# Fitting a minibinder to a PTS sugar transporter

The target was a PTS sugar transporter from Orbaceae, possibly a single domain of the full protein. Its binding site combined helices and loops, with exposed hydrophobic side chains bordered by charged ones.

Target sequence: MNISANNVIRNDMIFLNKKINSKQEALLFLTEKAQQVGIINTQNEFLNKVLDREAIVSTAVGYQIAMPHGKSTVVQQPFVGFLRTTELFNWSEQDNEMVNMIFLIGVPEENEDNIHLKVISQLSKNLLNDSFREQLENLQNNTQIYSLLSSINKNL

Starting minibinder, 65 residues: MSKRERLKKRKKEIIELFDKLLNELIKAADESEGKYDEKEFYRELHFITKEAIKEIIKIEKELKQ

A model of the two together, with the target as the first chain:
Amino acid sequence: MNISANNVIRNDMIFLNKKINSKQEALLFLTEKAQQVGIINTQNEFLNKVLDREAIVSTAVGYQIAMPHGKSTVVQQPFVGFLRTTELFNWSEQDNEMVNMIFLIGVPEENEDNIHLKVISQLSKNLLNDSFREQLENLQNNTQIYSLLSSINKNL
Amino acid sequence: MSKRERLKKRKKEIIELFDKLLNELIKAADESEGKYDEKEFYRELHFITKEAIKEIIKIEKELKQ
């Protein structure tokens, strides 16, 4: 029985209109919130895993979106956090991608599920949909963003 | 077929190709039972995603002209 892929989108991990202007600040904010809600046990451990992954190749792929992610023993359940900032900022100096929407994806170290890759896949496919992108940019209510993103739960 | 129709068809083809390539990449990682080259996987994922988005952005700009 595999239920680890269900319900990765959390309303308490959606943050809109934040004045955050760097990758480090965005990741500190999101990982701190993840620890506060109890999804991760240790902020610094998870943050280091996310930064190690970012060092391989940037997770900013266009449309002003980055999808930082990590696998760690400190993650209690697979989760997706969403942050929309008030201004665009450079995610990585090496690729010059400007972002204002960040999906933080965390998964437990536990075994062969590769759920973070499936989440990234679903997000990437939805990013090619104009209506999905327009709603991400313009919806002002956490519940509306949660509803938009909940289709990812259904396709896992 | 009109220019607009060709652009919409090309956009659909890019989306379908991306979906196929992404599913194949995920399937290969799953079938490796944890033995895949993680760095190469992330580089391939990044490449196919960024290329799809870049091509669609070009098409969308032309459709708005």
């Amino acid at each position: 029985m595999n239920i680890s892929a269900n319900n990765v989108i959390r309303n308490d991990m959606i943050f809109l209109n934040k004045k955050i202007n760097s990758k480090q600040e965005a990741l500190l904010f999101l990982t701190e919130k993840a620890q506060q809600v109890g999804i991760i046990n240790t902020q610094n451990e998870f943050l280091n895993k996310v930064l190690d992954r970012e060092a391989i190749v940037s997770t900013a792929v266009g449309y002003q979106i980055a999808m930082p992610h990590g696998k760690s023993t400190v993650v209690q359940q697979p989760f997706v956090g969403f942050l929309r900032t008030t201004e665009l900022f450079n995610w990585s100096e090496q690729d010059n991608e400007m972002v204002n929407m960040i999906f933080l994806i965390g998964v437990p170290e536990e075994n062969e599920d590769n759920i973070h890759l499936k989440v990234i896949s679903q997000l990437s496919k939805n990013l090619l949909n104009d209506s999905f992108r327009e709603q991400l940019e313009n919806l002002q209510n956490n519940t509306q963003i949660y509803s938009l993103l909940s289709s990812i739960n259904k396709n896992l | 077929m009109s220019k607009r129709e060709r652009l919409k068809k090309r956009k659909k083809e890019i989306i379908e190709l991306f979906d196929k390539l992404l599913n194949e990449l995920i399937k290969a990682a799953d079938e490796s039972e944890g033995k895949y080259d993680e760095k190469e996987f992330y580089r391939e994922l990044h490449f196919i995603t960024k290329e799809a988005i870049k091509e669609i952005i070009k098409i969308e700009k032309e459709l708005k002209q």

All structures and effects described here were predicted by a structural model and have not been verified by measurement.

The binder's first helix lay along target L117, S121, K125 and L128. Its second ran from target R53 and I56, past the loop carrying target V61 and Y63, to target D130 and R133. Each mutant was compared with its parent, the best design up to that point. Below, residues belong to the binder unless assigned to the target.

## The central helices and their polar edges

Against the parent, I15V+I53L tied on predicted affinity. The smaller V15 still reached target L128, while L53 kept target V61 and Y63 and exchanged target G62 for L128. Both positions seemed to tolerate these aliphatic replacements, and the salt bridge from K11 to target D130 disappeared without net cost.

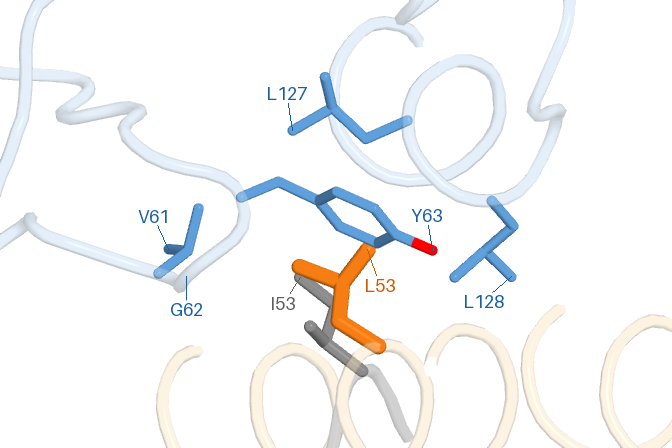
I53L is shown near target V61, Y63 and L128, with the old side chain gray, the new one orange and target residues blue. The close-ups each come from a single predicted structure, whose polar contacts are dashed; only those that persist from model to model count as bonds in the text.

When Y36E+H46S was introduced, the modelled complex was about as tight as before. Loop residue 36 gave up only glancing contacts. S46 still rested against target V57 but lacked the histidine's hydrogen bond to the backbone of target S58, suggesting that this bond was dispensable.

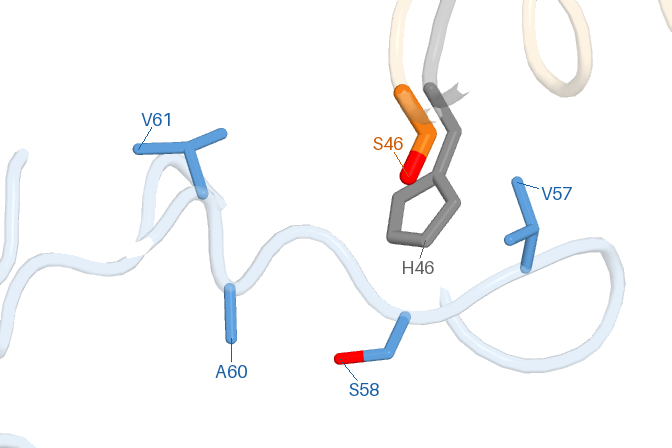
H46S is shown beside target V57 and S58.

Predicted binding under N23Q+I53V was preserved. Q23 lost the hydrogen bond to target K125, and V53, one carbon smaller than isoleucine, withdrew from target V61 and G62 while keeping target Y63.

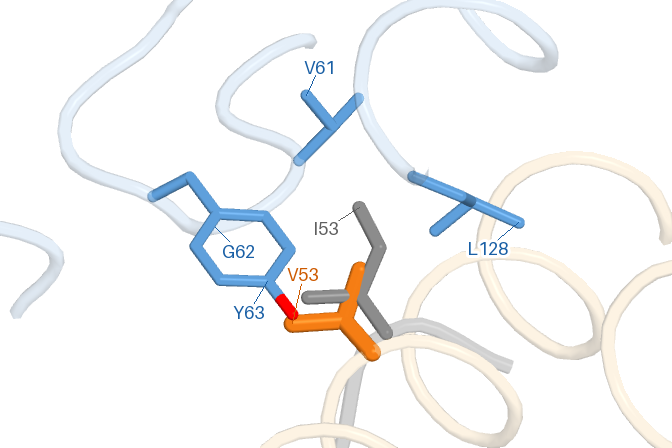
I53V is shown with target V61, G62 and Y63.

The K11E+L22I change seemed to hurt in the model. E11 lost the salt bridge to target D130, and I22 kept target S121 but no longer reached target K125. That bridge had already been lost harmlessly, so the added negative charge or the altered branching at position 22 was a likelier cause.

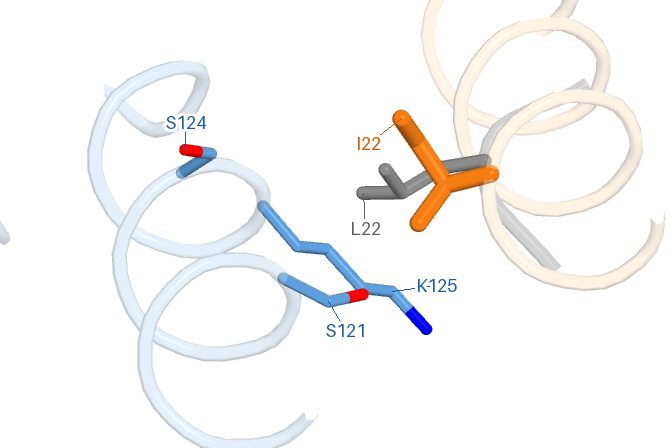
L22I is shown with target S121, S124 and K125.

Computed affinity following E44A+K50R turned out essentially unchanged. Position 44 made no lasting contact in either form. R50 retained the salt bridge to target E97 and added packing against target V61, so either basic residue appeared suitable. The starting design remained the parent.

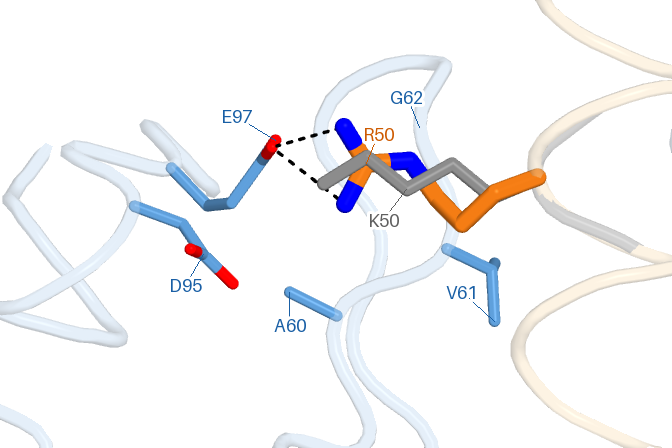
K50R is shown near target V61 and E97.

## Along the second helix

The I56V+E60D mutant beat the parent on predicted affinity. V56 still lay against target L128. D60 kept the salt bridge to target R133 and now packed against target D130, despite their like charges. Nearby, I53 gained target L127, while the first helix lost some contacts with target K125 and D130. The shorter side chains may have let the second helix settle better. Both mutations were carried forward in the new parent.

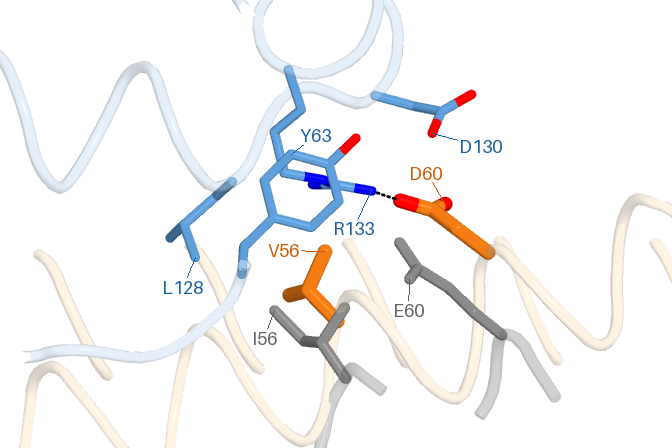
I56V and E60D are shown with target L128, D130 and R133.

With L22T+I53Y, the modelled complex was weaker. T22 replaced packing against target S121 with a hydrogen bond. Y53 spread across the target loop and bonded to the backbone of target S124, but lost target L127. New hydrogen bonds must repay the cost of displacing water, and these may not have offset the disturbed hydrophobic packing.

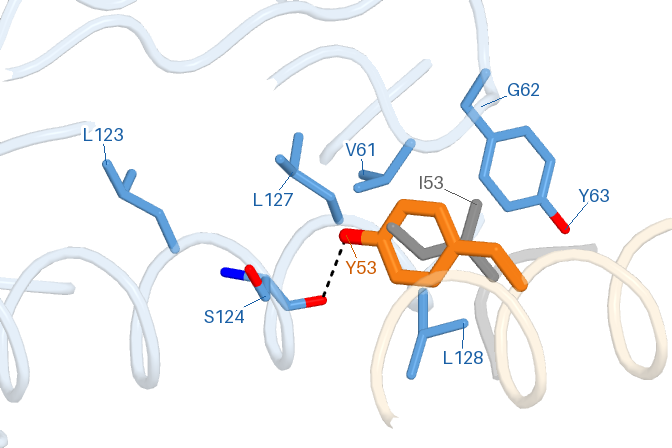
I53Y is shown among target V61, Y63, S124 and L128.

Binding under L45I+I53V was predicted to hold steady. Residue 45 only grazed target I120 either way. V53 traded target V61, L127 and L128 for target Y63, again suggesting some freedom among aliphatic residues here.

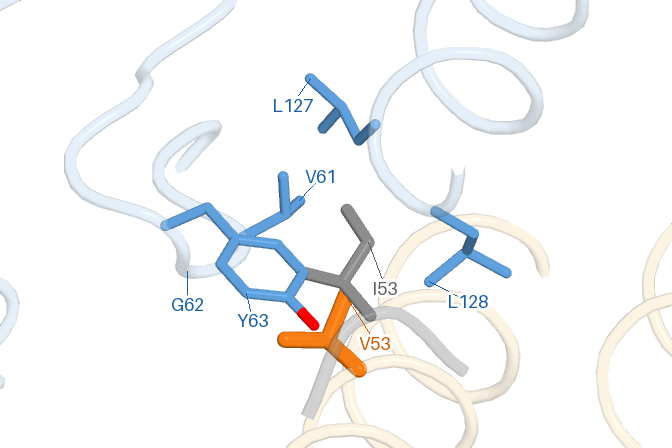
I53V is shown with target V61, Y63, L127 and L128.

The K50N+A52V change appeared to harm predicted binding. V52 gained packing against target L128, but the short, neutral N50 lost the salt bridge to target E97, and I53 left target L127 and L128. Either the missing charge or crowding by V52 could have been responsible.

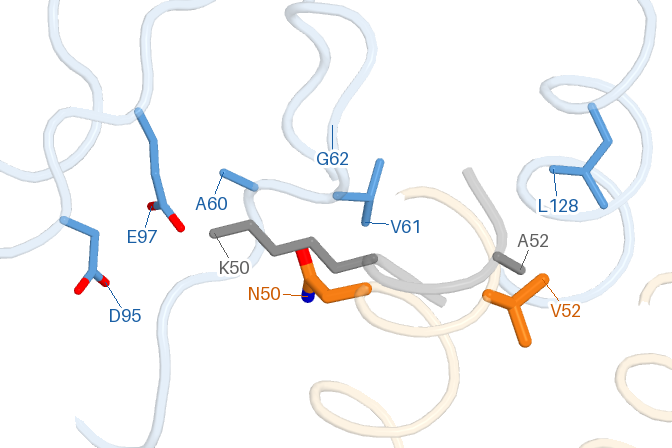
K50N and A52V are shown with target V61, E97 and L128.

Computed affinity following Y42K+K64R came out lower. Y42 had rested against target R53 and I56, whereas K42 lost the isoleucine and placed a positive charge beside the arginine. R64 kept a salt bridge to target D130 but lost the one to target E134. Repulsion at position 42 was plausible, though both mutations may have contributed.

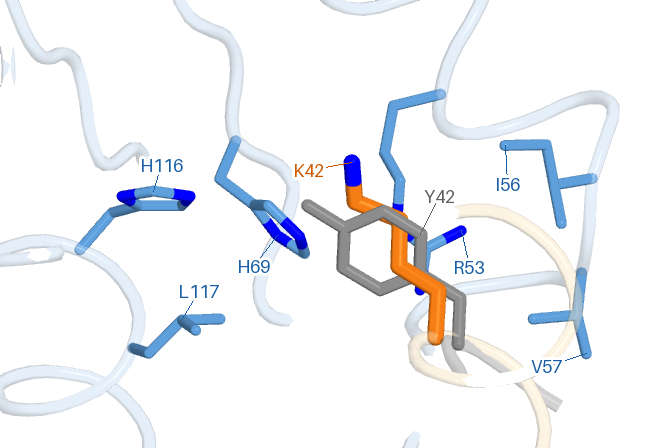
Y42K is shown near target R53, I56 and H69.

Against the parent, E33G+I57V won on predicted affinity. Loop residue 33 made no stable target contact, and V57 touched target Y63 and R133 just as isoleucine had. The contacts therefore did not explain the gain, although a more flexible loop or a trimmer side chain might have eased the fit. This mutant became the parent.

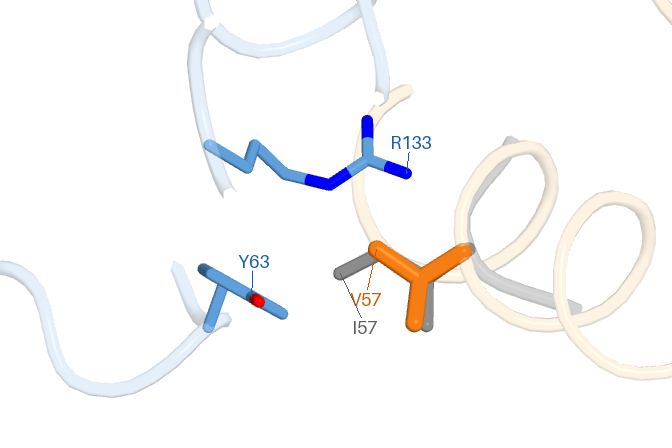
I57V is shown beside target Y63 and R133.

## The flanks of the hydrophobic patch

When D19E+H46Q was introduced, the modelled complex was about equally tight. E19 lost the salt bridge to target K125. Q46 preserved the histidine's contacts with target V57 and S58, reached target T59 and hydrogen-bonded to target R53. Gains and losses may have cancelled.

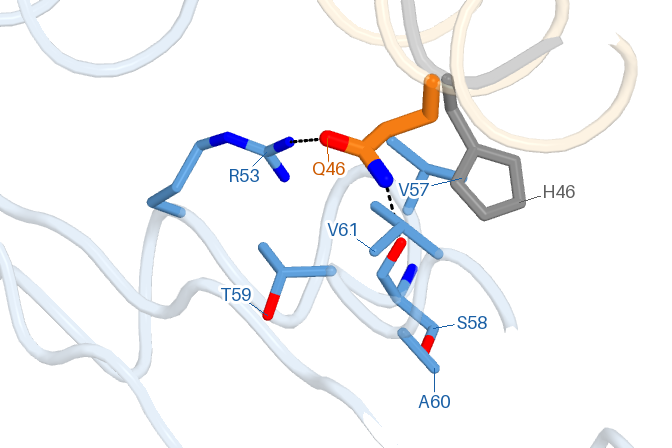
H46Q is shown with target R53, V57, S58 and T59.

Predicted binding under I26N+Y42R was impaired. N26 turned a marginal contact with target S121 into a hydrogen bond. R42 exchanged target I56 for H69 and, like the earlier lysine, brought positive charge close to target R53. The recurrence argued against a basic residue here, although neither substitution was tested alone.

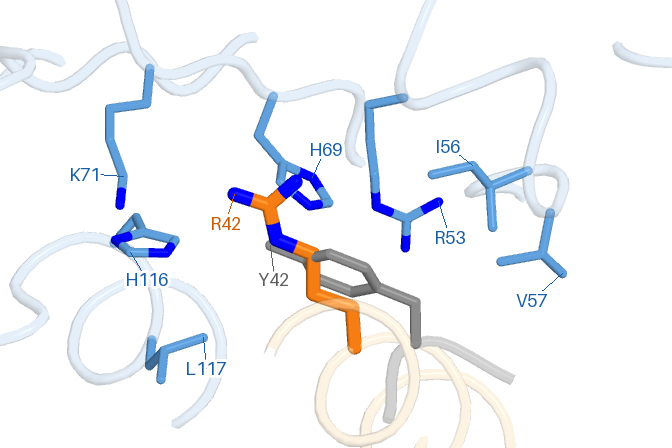
Y42R is shown near target R53, I56 and H69.

The T49S+K64R change also seemed to hurt in the model. Without threonine's methyl group, S49 no longer packed against target V61. R64 added a salt bridge to target E134 alongside that to target D130, but approached the positive target R133. Lost packing, repulsion or both could have outweighed the extra bridge.

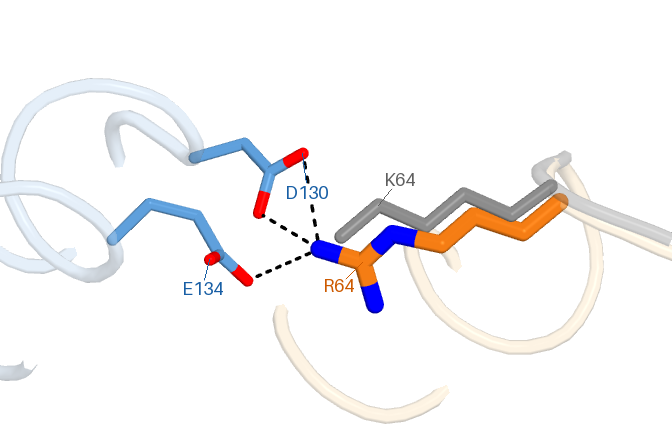
K64R is shown with target D130 and E134.

## The two ends of the interface

Computed affinity following E38A+D60E turned out far lower. Position 38 had no persistent contact before or after. E60 kept the aspartate's partners, target D130 and R133, while binder V57 lost target R133. So small a difference in contacts hardly explained the drop. Together with the earlier gain, however, the result suggested that the shorter acid fitted better.

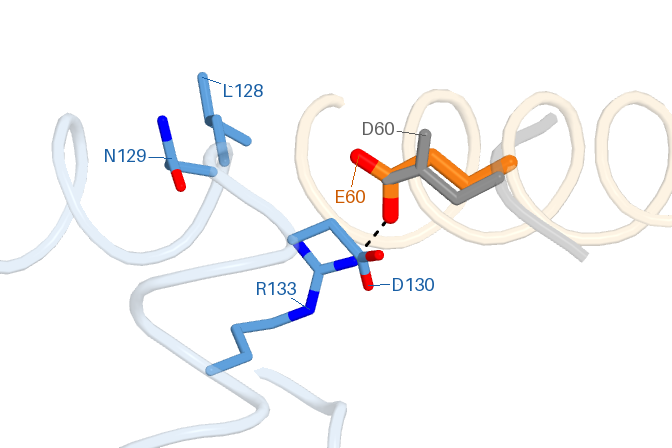
D60E is shown beside target D130 and R133.

The N23G+V56D mutant lost heavily to the parent on predicted affinity. D56 gained a hydrogen bond to target Y63 and a salt bridge to target R133, but set a charge against hydrophobic target L128 and near acidic target D130. I53 also lost target L127 and L128. G23 surrendered only a faint contact, though glycine can destabilize a helix, so either mutation could have been costly.

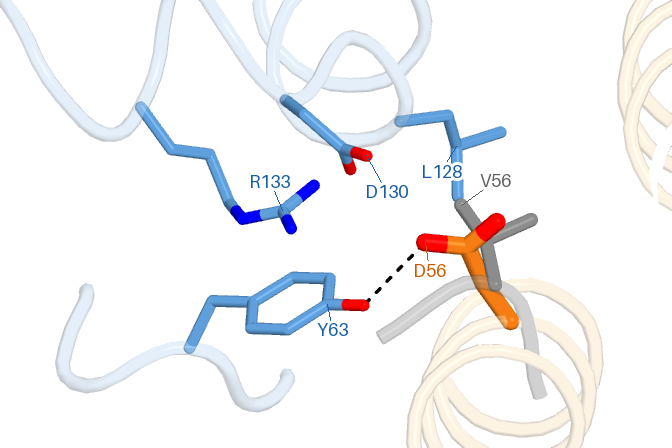
V56D is shown among target Y63, L128, D130 and R133.

With K11E+V57A, the modelled complex was much weaker. A57 retained target Y63 but no longer reached target R133, suggesting that alanine was too small. E11 lost only a light touch on target L128, yet K11E had now appeared in two weakened mutants, and its charge reversal remained a possible cause.

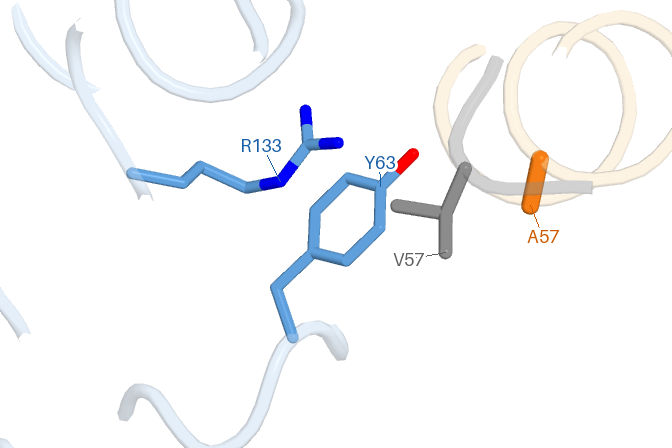
V57A is shown with target Y63 and R133.

Predicted binding under D30N+K39S was maintained, and the parent was kept. N30 preserved the hydrogen bond to target N114, which apparently needed no charge. S39 largely withdrew from target I56, while E38 gained contact with it, perhaps compensating.

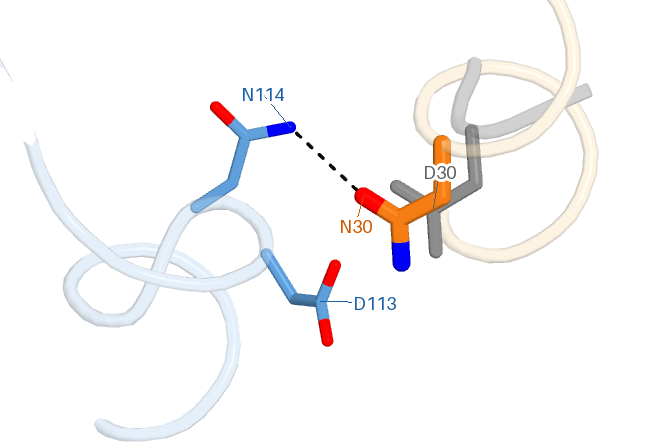
D30N is shown beside target D113 and N114.

## The interface as a whole

The best design carried E33G+I56V+I57V+E60D. It was predicted to bind far better than the starting design, and its interface was modelled with confidence.

Final sequence: MSKRERLKKRKKEIIELFDKLLNELIKAADESGGKYDEKEFYRELHFITKEAIKEVVKIDKELKQ

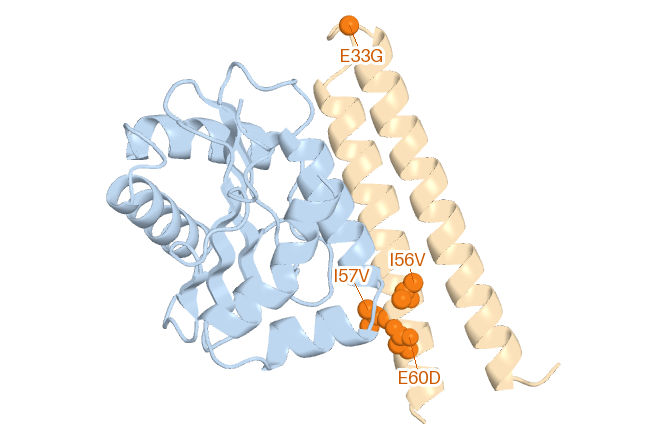
The final complex is shown with the target pale blue, the binder pale orange and the side chains that differ from the start as orange spheres.

The predictions favored a hydrophobic center of moderately sized side chains: I53 against target V61, L127 and L128, V56 against target L128, and V57 against target Y63 and R133. T49 and the first helix's I15, F18 and L22 extended this surface, although F18 was never varied. Around it, they favored tyrosine at 42 beside target R53, a basic residue at 50 for target E97, and aspartate at 60 for target R133. Positions 30, 39 and 46 accepted other polar residues.

The predictions argued against positive charge at 42, an acid at 11 or 56, tyrosine at 53, alanine at 57, glutamate at 60 and arginine at 64. Because mutations came in pairs, each preference remained an inference. Overall, the model favored close aliphatic packing and compatible charges over additional polar bonds.